# Side-chain substitutions in a minibinder against a TusA family sulfurtransferase

The target was a sulfurtransferase TusA family protein from Piscirickettsiaceae.

Target sequence: MPSIKEHNPKEIIDATGLKCPMPVIKLQQAVRKLAEGEIVSIIFTDPGAEKDIKMWSKINRHHVIESLEEQTQALTSYQIFIKVKSTS

Starting binder sequence: NHKFRFKNPSPYILRFARTLARRTVETAKRKGYFAEGVRKYLEELEREIKEGSAQALADMIAIAPVVLN

The predicted pose of the binder on its target:
């Protein structure tokens, strides 16, 4: 998973195997512990969670830095990098 | 903003939170989401709001549109 180190996230959330809306719930719980400007990454396998995470980020005014997809023969996994809301 | 607490949440805040949680659970059921996990999470947020947590209120406001949309 070479992309996991990209952007040097403070926390990487493993939401693989979780169905909507649980990935975004885990993201919200993790972001509570982070400061403005810190980067979190979330890895997930439910394709519906991408929409949830992007909508949630927009609502909270976080910045989605990058969305990545890795496809193997049997499984697609996704990773999103998010910069926590700037208050300045 | 993780430390803000209401001393006594108003009846309007409590009614709003309860209504929003109920609607969110009902919508998740219609969409085929895992309703039990959502229900438990929203019930915990509701309890935290009743105990005065401003963070729990903010969390409920942020998560509900994701589920309701």
């Amino acid at each position: 998973m070479p992309s996991i180190k990209e952007h040097n996230p403070k926390e990487i959330i493993d939401a693989t195997g979780l169905k909507c809306p649980m990935p975004v719930i885990k993201l919200q719980q993790a972001v509570r512990k982070l400061a403005e400007g810190e980067i979190v990454s979330i890895i997930f396998t439910d394709p519906g969670a991408e929409k949830d995470i992007k909508m949630w980020s927009k609502i909270n005014r976080h910045h989605v830095i990058e969305s990545l997809e890795e496809q193997t023969q049997a499984l697609t996994s996704y990773q999103i990098f998010i910069k926590v809301k700037s208050t300045s | 903003n993780h430390k803000f607490r209401f001393k006594n949440p108003s009846p309007y805040i409590l009614r709003f939170a309860r209504t929003l949680a109920r609607r969110t659970v009902e919508t998740a059921k219609r969409k085929g989401y895992f309703a039990e996990g959502v229900r438990k999470y929203l019930e915990e947020l509701e309890r935290e709001i009743k105990e005065g947590s401003a963070q729990a209120l903010a969390d409920m406001i942020a998560i509900a549109p994701v589920v309701l949309n």

All structures and binding outcomes described here were computed, not measured in an experiment.

## Design 1

The first substitution was I to V at position 63, in the binder's third helix, where isoleucine rested against target V24 and I25. It was computed to be unfavorable, so the starting design remained the incumbent. The variant could not be placed reliably on the target. Valine is a carbon shorter and may have left this hydrophobic patch underfilled.

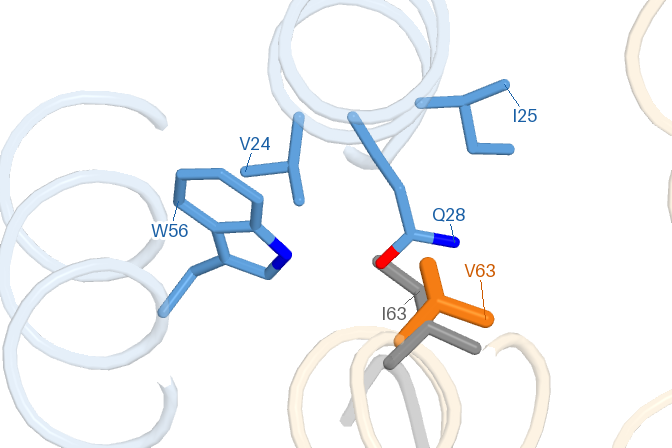
I to V at position 63 near target V24, I25, Q28 and W56, with the old side chain gray, the new one orange and target residues blue. The close-ups each come from a single predicted structure, whose polar contacts are dashed; the description keeps to bonds found in a majority of the models.

## Design 2

Next came Y to T at position 33, a binder loop site where tyrosine lay against target C20 and P21. This design was predicted to bind worse and was dropped. Its placement was uncertain, but a short, branched threonine probably could not reach as much of the target's loop as the ring had.

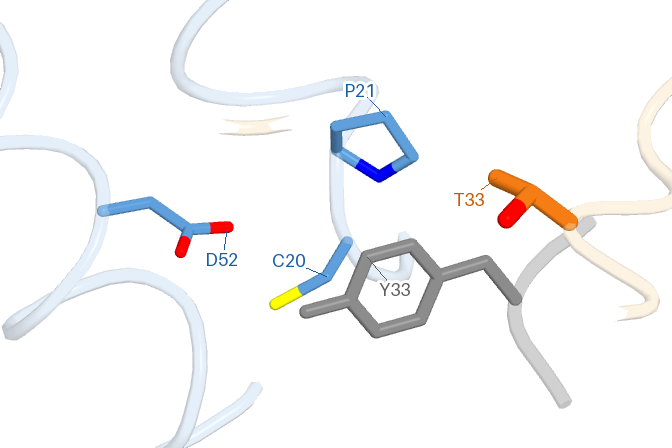
Y to T at position 33, beside target C20, P21 and D52.

## Design 3

Y to F at position 33 was paired with V to I at position 66. The tyrosine had touched target C20 and P21, while the valine, in the third helix, met target D52, M55 and W56. The pair was computed to be highly favorable, and this design became the incumbent.

Both new residues kept those partners, and binder F34 gained a backbone-to-backbone hydrogen bond with target C20 and contact with M22. Removing the hydroxyl may have let the loop settle, or isoleucine may have filled its site better; neither substitution was tested alone.

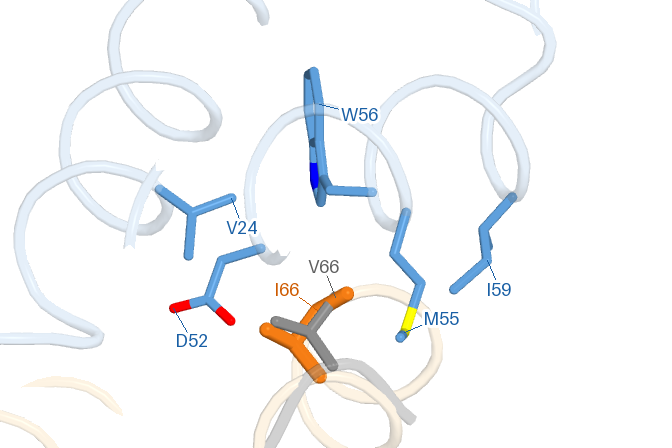
V to I at position 66, among target V24, D52, M55, W56 and I59.

## Design 4

The binder's second helix received Y to M at position 41 and L to W at position 45. The tyrosine had lain across target I25 and Q29 and hydrogen-bonded to Q28; the leucine only grazed target R32. The result was expected to be a much weaker binder and was set aside. No dependable arrangement emerged. Losing the ring and its hydroxyl, crowding by tryptophan, or both could have been responsible.

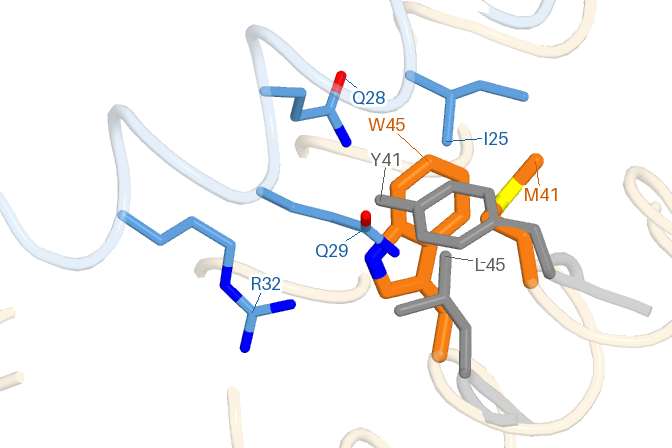
Y to M at position 41 and L to W at position 45, with target I25, Q28, Q29 and R32.

## Design 5

D to E at position 59 lengthened an acidic side chain in the third helix. The aspartate had formed a salt bridge with target R32 and met target Q28 through packing and a backbone hydrogen bond. Despite the conserved charge, the design was predicted to bind far worse and was discarded. Its contacts could not be assigned confidently, but the extra methylene plausibly put the carboxylate out of register.

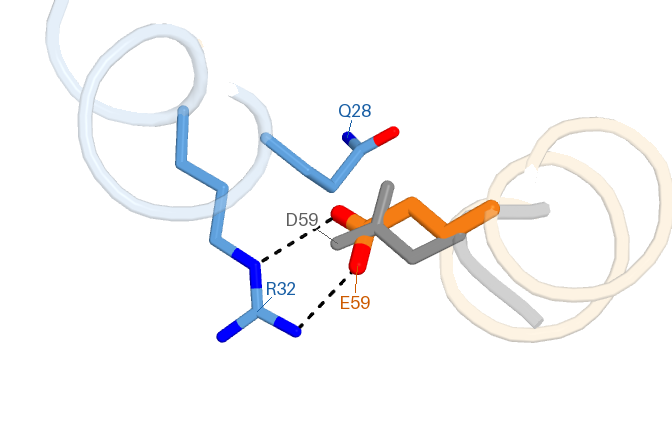
D to E at position 59, beside target Q28 and R32.

## Design 6

The substitution here was I to L at position 63, where the incumbent's isoleucine touched target V24, I25 and Q28. It was computed to be strongly unfavorable, and isoleucine stayed.

Leucine kept target I25 and Q28 but missed V24. Binder V38 and I66 picked up target I25 and V24, respectively, while the binder loop lost its packing and hydrogen bond with target C20. Moving the side chain's branch point may have shifted how the whole binder sat.

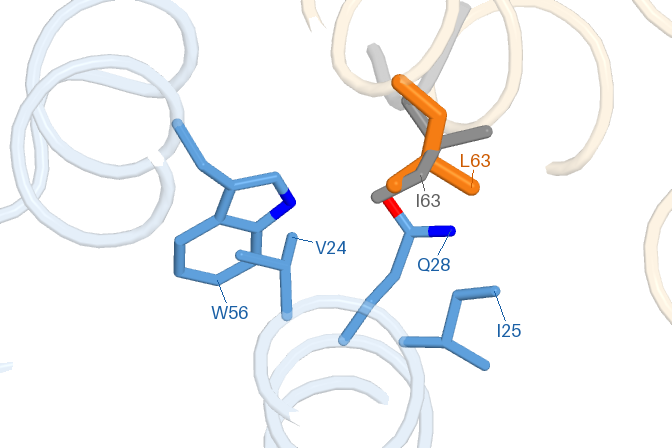
I to L at position 63, with target V24, I25, Q28 and W56.

## Design 7

In the binder loop, F to D at position 34 replaced a residue that touched target M22 and shared a backbone hydrogen bond with C20. Predicted to bind better, this design took over as the incumbent.

Aspartate preserved both interactions. Binder I66 gained target V24, while binder F33 and Q55 lost target P21 and R32, respectively. These contacts did not clearly explain the gain, although a negative charge may have suited nearby target K19.

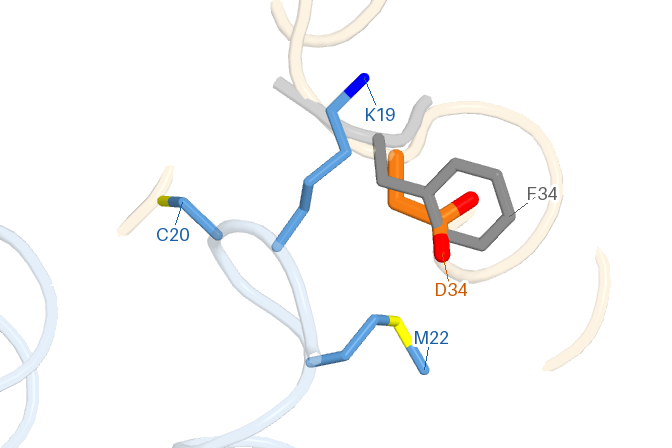
F to D at position 34, near target K19, C20 and M22.

## Design 8

This design combined L to F at position 45 with D to R at position 59. The leucine had scarcely reached target R32, whereas the aspartate paired with its charge and also held target Q28. The combination was computed to be very unfavorable and was not kept. No trustworthy placement was found. Repulsion between the new arginine and target R32 was a likely cause, though phenylalanine may have contributed.

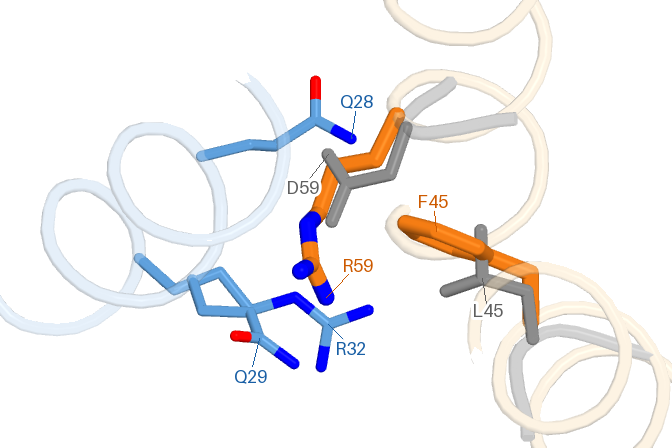
D to R at position 59 and L to F at position 45, overlaid on the earlier design's pose near target Q28, Q29 and R32.

## Design 9

F to R at position 33 came with P to I at position 65. The phenylalanine had touched target C20, and the proline, in the third helix, target I59. The design was expected to be a stronger binder, and both substitutions were carried forward.

Arginine retained target C20 and added a salt bridge to D52. Isoleucine stayed against target I59, though binder I63 lost target V24. The gain could have come from the charge pair, from replacing a helical proline with a larger hydrophobic residue, or from both.

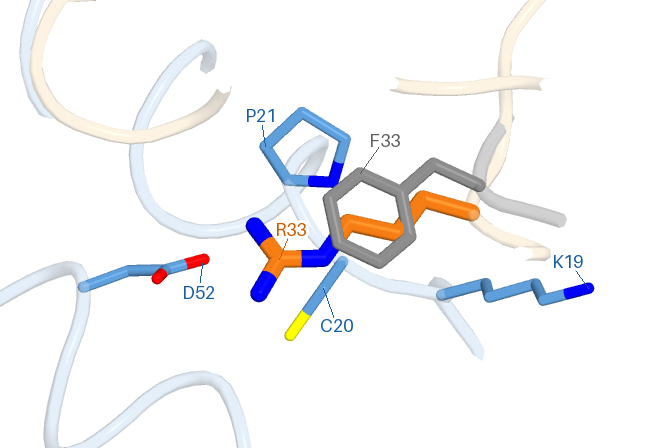
F to R at position 33, with target K19, C20, P21 and D52.

## Design 10

The third helix received A to I at position 56 and I to Y at position 66. The alanine had only brushed target R32, while the isoleucine nestled among target V24, D52, M55 and W56. This design was predicted to bind much worse, leaving the incumbent in place.

Binder I56 found no lasting partner. Tyrosine lost target D52 and hydrogen-bonded to Q28, which lost its bonds to binder Y41 and D59. The salt bridge from binder E48 to target R32 also disappeared. The ring may have been too large for its site, although its effect was not isolated.

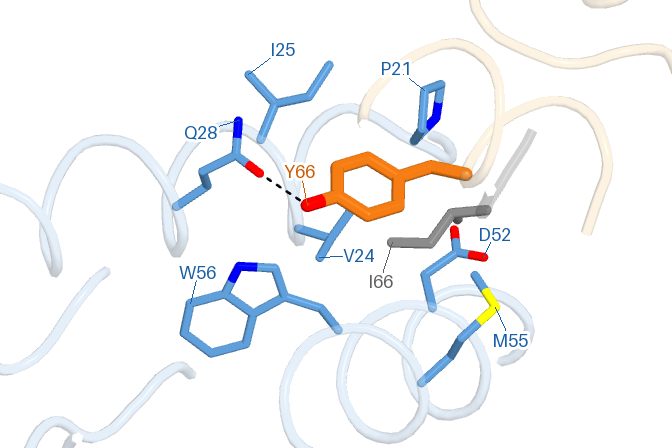
I to Y at position 66, among target V24, Q28, D52, M55 and W56.

## Design 11

E to Q at position 48 and D to L at position 59 neutralized acids that had each formed a salt bridge with target R32. Together they were computed to be unfavorable, and neither was retained.

Glutamine hydrogen-bonded to target R32, as did binder Q55, and leucine leaned against it while preserving the interactions with target Q28. Binder R33 lost its bridge to target D52. Neutral contacts apparently could not make up for the missing charge pairs.

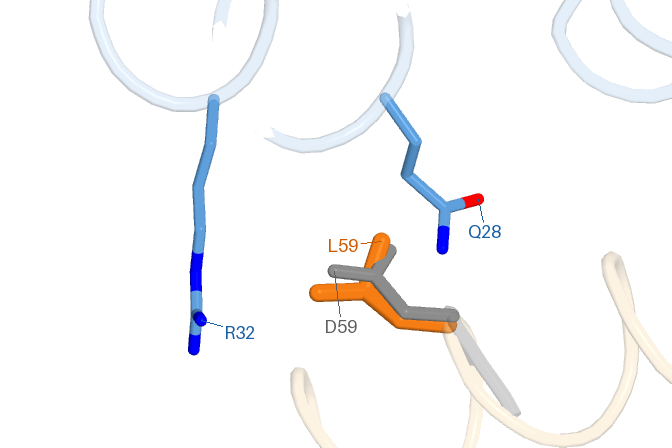
D to L at position 59, beside target Q28 and R32.

## Design 12

D to K at position 59 reversed the charge of the residue engaging target Q28 and R32. A far weaker binder was expected, so aspartate remained. Lysine maintained the backbone hydrogen bond and packing with target Q28 but brought a positive charge close to R32, suggesting that attraction had turned into repulsion.

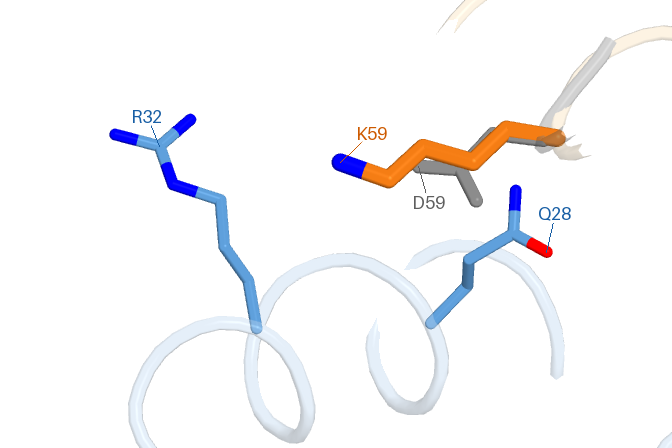
D to K at position 59, with target Q28 and R32.

## Design 13

Next was D to L at position 34. In the incumbent, this aspartate touched target K19 and M22 and bonded backbone to backbone with C20. The variant was predicted to bind worse and was dropped.

Leucine made no persistent contact. Binder G32 also lost its backbone hydrogen bond to target K19, and binder R33 its bridge to target D52. Since phenylalanine had also supported the backbone bond, charge was not essential for that bond, but aspartate may have positioned the loop best.

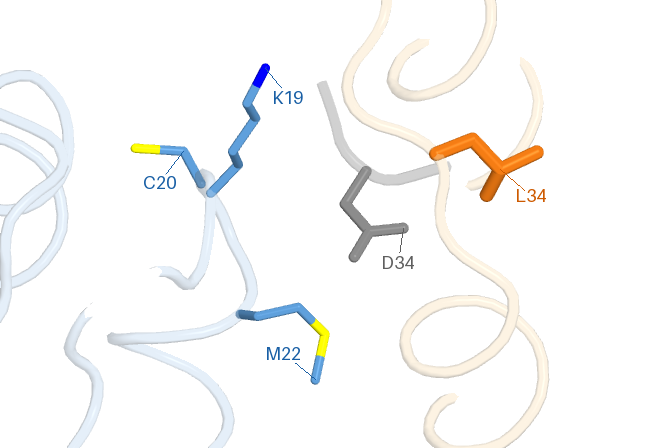
D to L at position 34, near target K19, C20 and M22.

## Design 14

E to G at position 44 was joined by E to P at position 48, both in the second helix. The former glutamate had skimmed target Q29, and the latter formed a salt bridge with target R32. The pair was computed to be roughly neutral, and the incumbent stood.

Neither new residue engaged the target steadily, while binder Q55 came against target R32. The lost bridge thus seemed dispensable with binder D59 present. The contacts did not explain why residues that usually destabilize helices were tolerated.

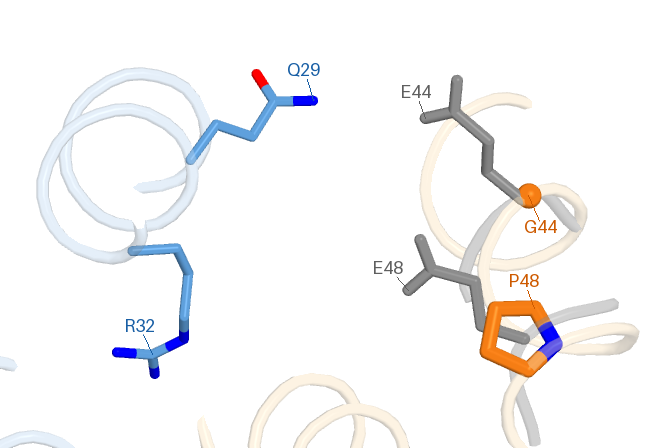
E to P at position 48 and E to G at position 44, with target Q29 and R32.

## Design 15

R to E at position 33 accompanied Y to H at position 41. The arginine had touched target C20 and bridged to D52; the tyrosine engaged target I25, Q28 and Q29. Expected to be a weaker binder, the design was not adopted.

Histidine reproduced the tyrosine's contacts. Glutamate instead moved to target L18, K19 and M22, forming a salt bridge with K19, and binder D34 lost its hold on target C20 and M22. This loop rearrangement may have cost more than the new bridge supplied, though histidine could have shared the blame.

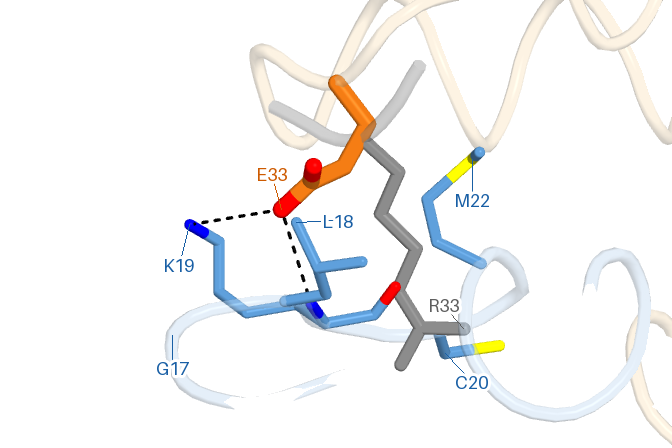
R to E at position 33 near target L18, K19, C20 and M22, with the old binder overlaid on the new pose.

## Design 16

E to D at position 44 and L to V at position 45 shortened residues that had only glancing contact with target Q29 and R32, respectively. The design was predicted to bind about as well as the incumbent, which was kept. Neither shorter residue held a steady contact, and binder N69 lost target M55. These peripheral contacts probably contributed little.

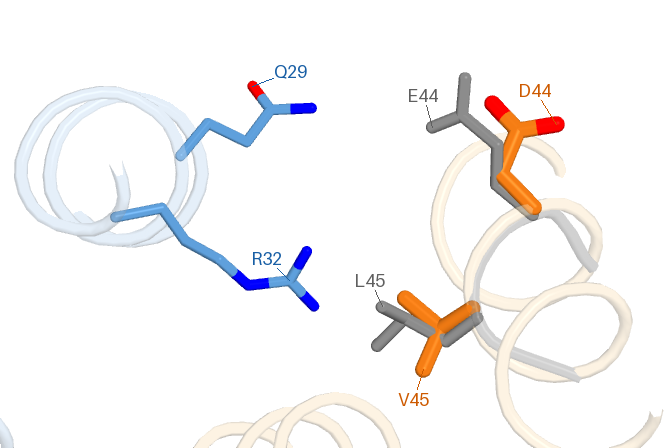
E to D at position 44 and L to V at position 45, near target Q29 and R32.

## Design 17

R to Y at position 33 was combined with A to S at position 62. The arginine had engaged target C20 and D52, while the alanine lightly touched target Q28, W56, I59 and N60. Predicted binding was essentially unchanged, and the incumbent stayed.

Tyrosine lay against target C20 and P21 without the salt bridge, and serine hydrogen-bonded to target N60. The new contacts may have offset the loss, or the bridge may have been worth little.

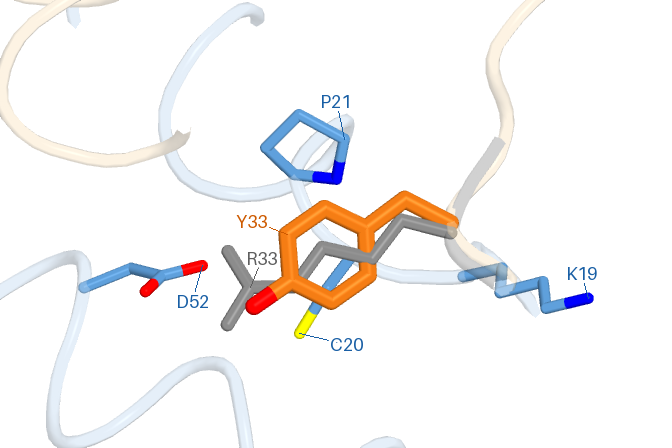
R to Y at position 33, with target K19, C20, P21 and D52.

## Design 18

R to W at position 33 came with I to V at position 66. The arginine had met target C20 and D52, and the isoleucine target V24, D52, M55 and W56. The substitutions were computed to be about neutral together and were not carried forward.

Tryptophan covered target C20 and P21 but gave up the salt bridge, while valine lost only target V24. Broader ring contact may have compensated, or both positions may simply have tolerated these alternatives.

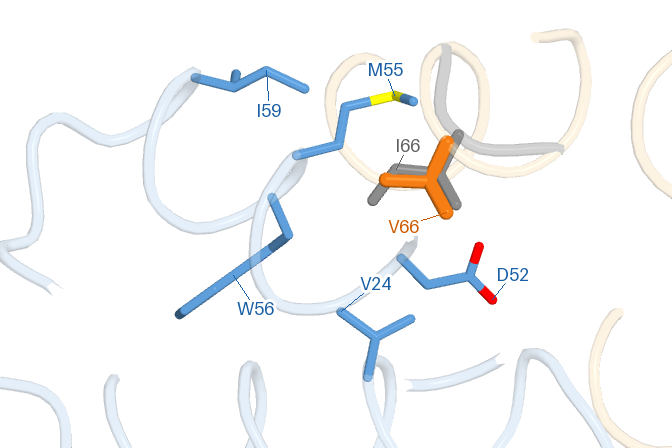
I to V at position 66, among target V24, D52, M55, W56 and I59.

## The final design and what the target favored

Design 9 was the best overall and was predicted to bind far better than the start. Its net substitutions were Y to R at position 33, F to D at position 34, P to I at position 65 and V to I at position 66.

Final binder sequence: NHKFRFKNPSPYILRFARTLARRTVETAKRKGRDAEGVRKYLEELEREIKEGSAQALADMIAIAIIVLN

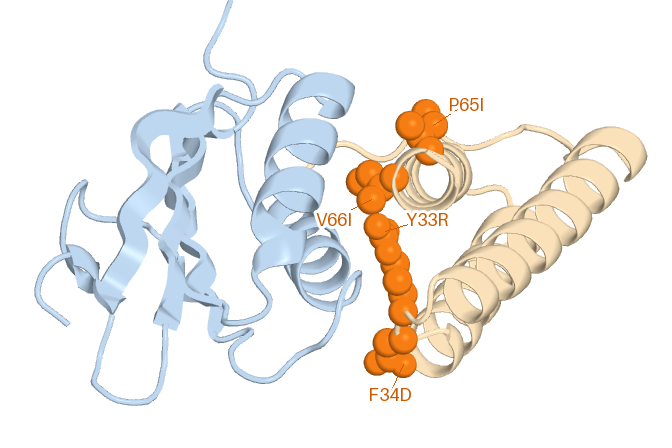
The final complex, with the target pale blue, the binder pale orange and side chains that differ from the start as orange spheres.

Against the target's helices, the predictions favored precise fit. Binder position 59 called for aspartate beside target Q28 and R32, and position 63 for isoleucine against target I25; even close chemical relatives fared worse. Isoleucine or valine suited position 66, against target M55 and W56, with binder I65 alongside on target I59. A hydrogen-bonding ring, preferably tyrosine, appeared useful at position 41, though it was never varied alone.

Against the target's loop, the predictions favored aspartate at binder position 34, with its backbone bonded to target C20, and arginine or an aromatic residue at position 33. Binder positions 44, 45 and 48 allowed some latitude. The predictions argued against lengthening the acid or reversing its charge at 59, threonine at 33 and leucine at 34. Less certainly, because the substitutions came in pairs, they disfavored glutamate at 33, bulky rings at 45 or 66, and leaving target R32 without an acidic partner.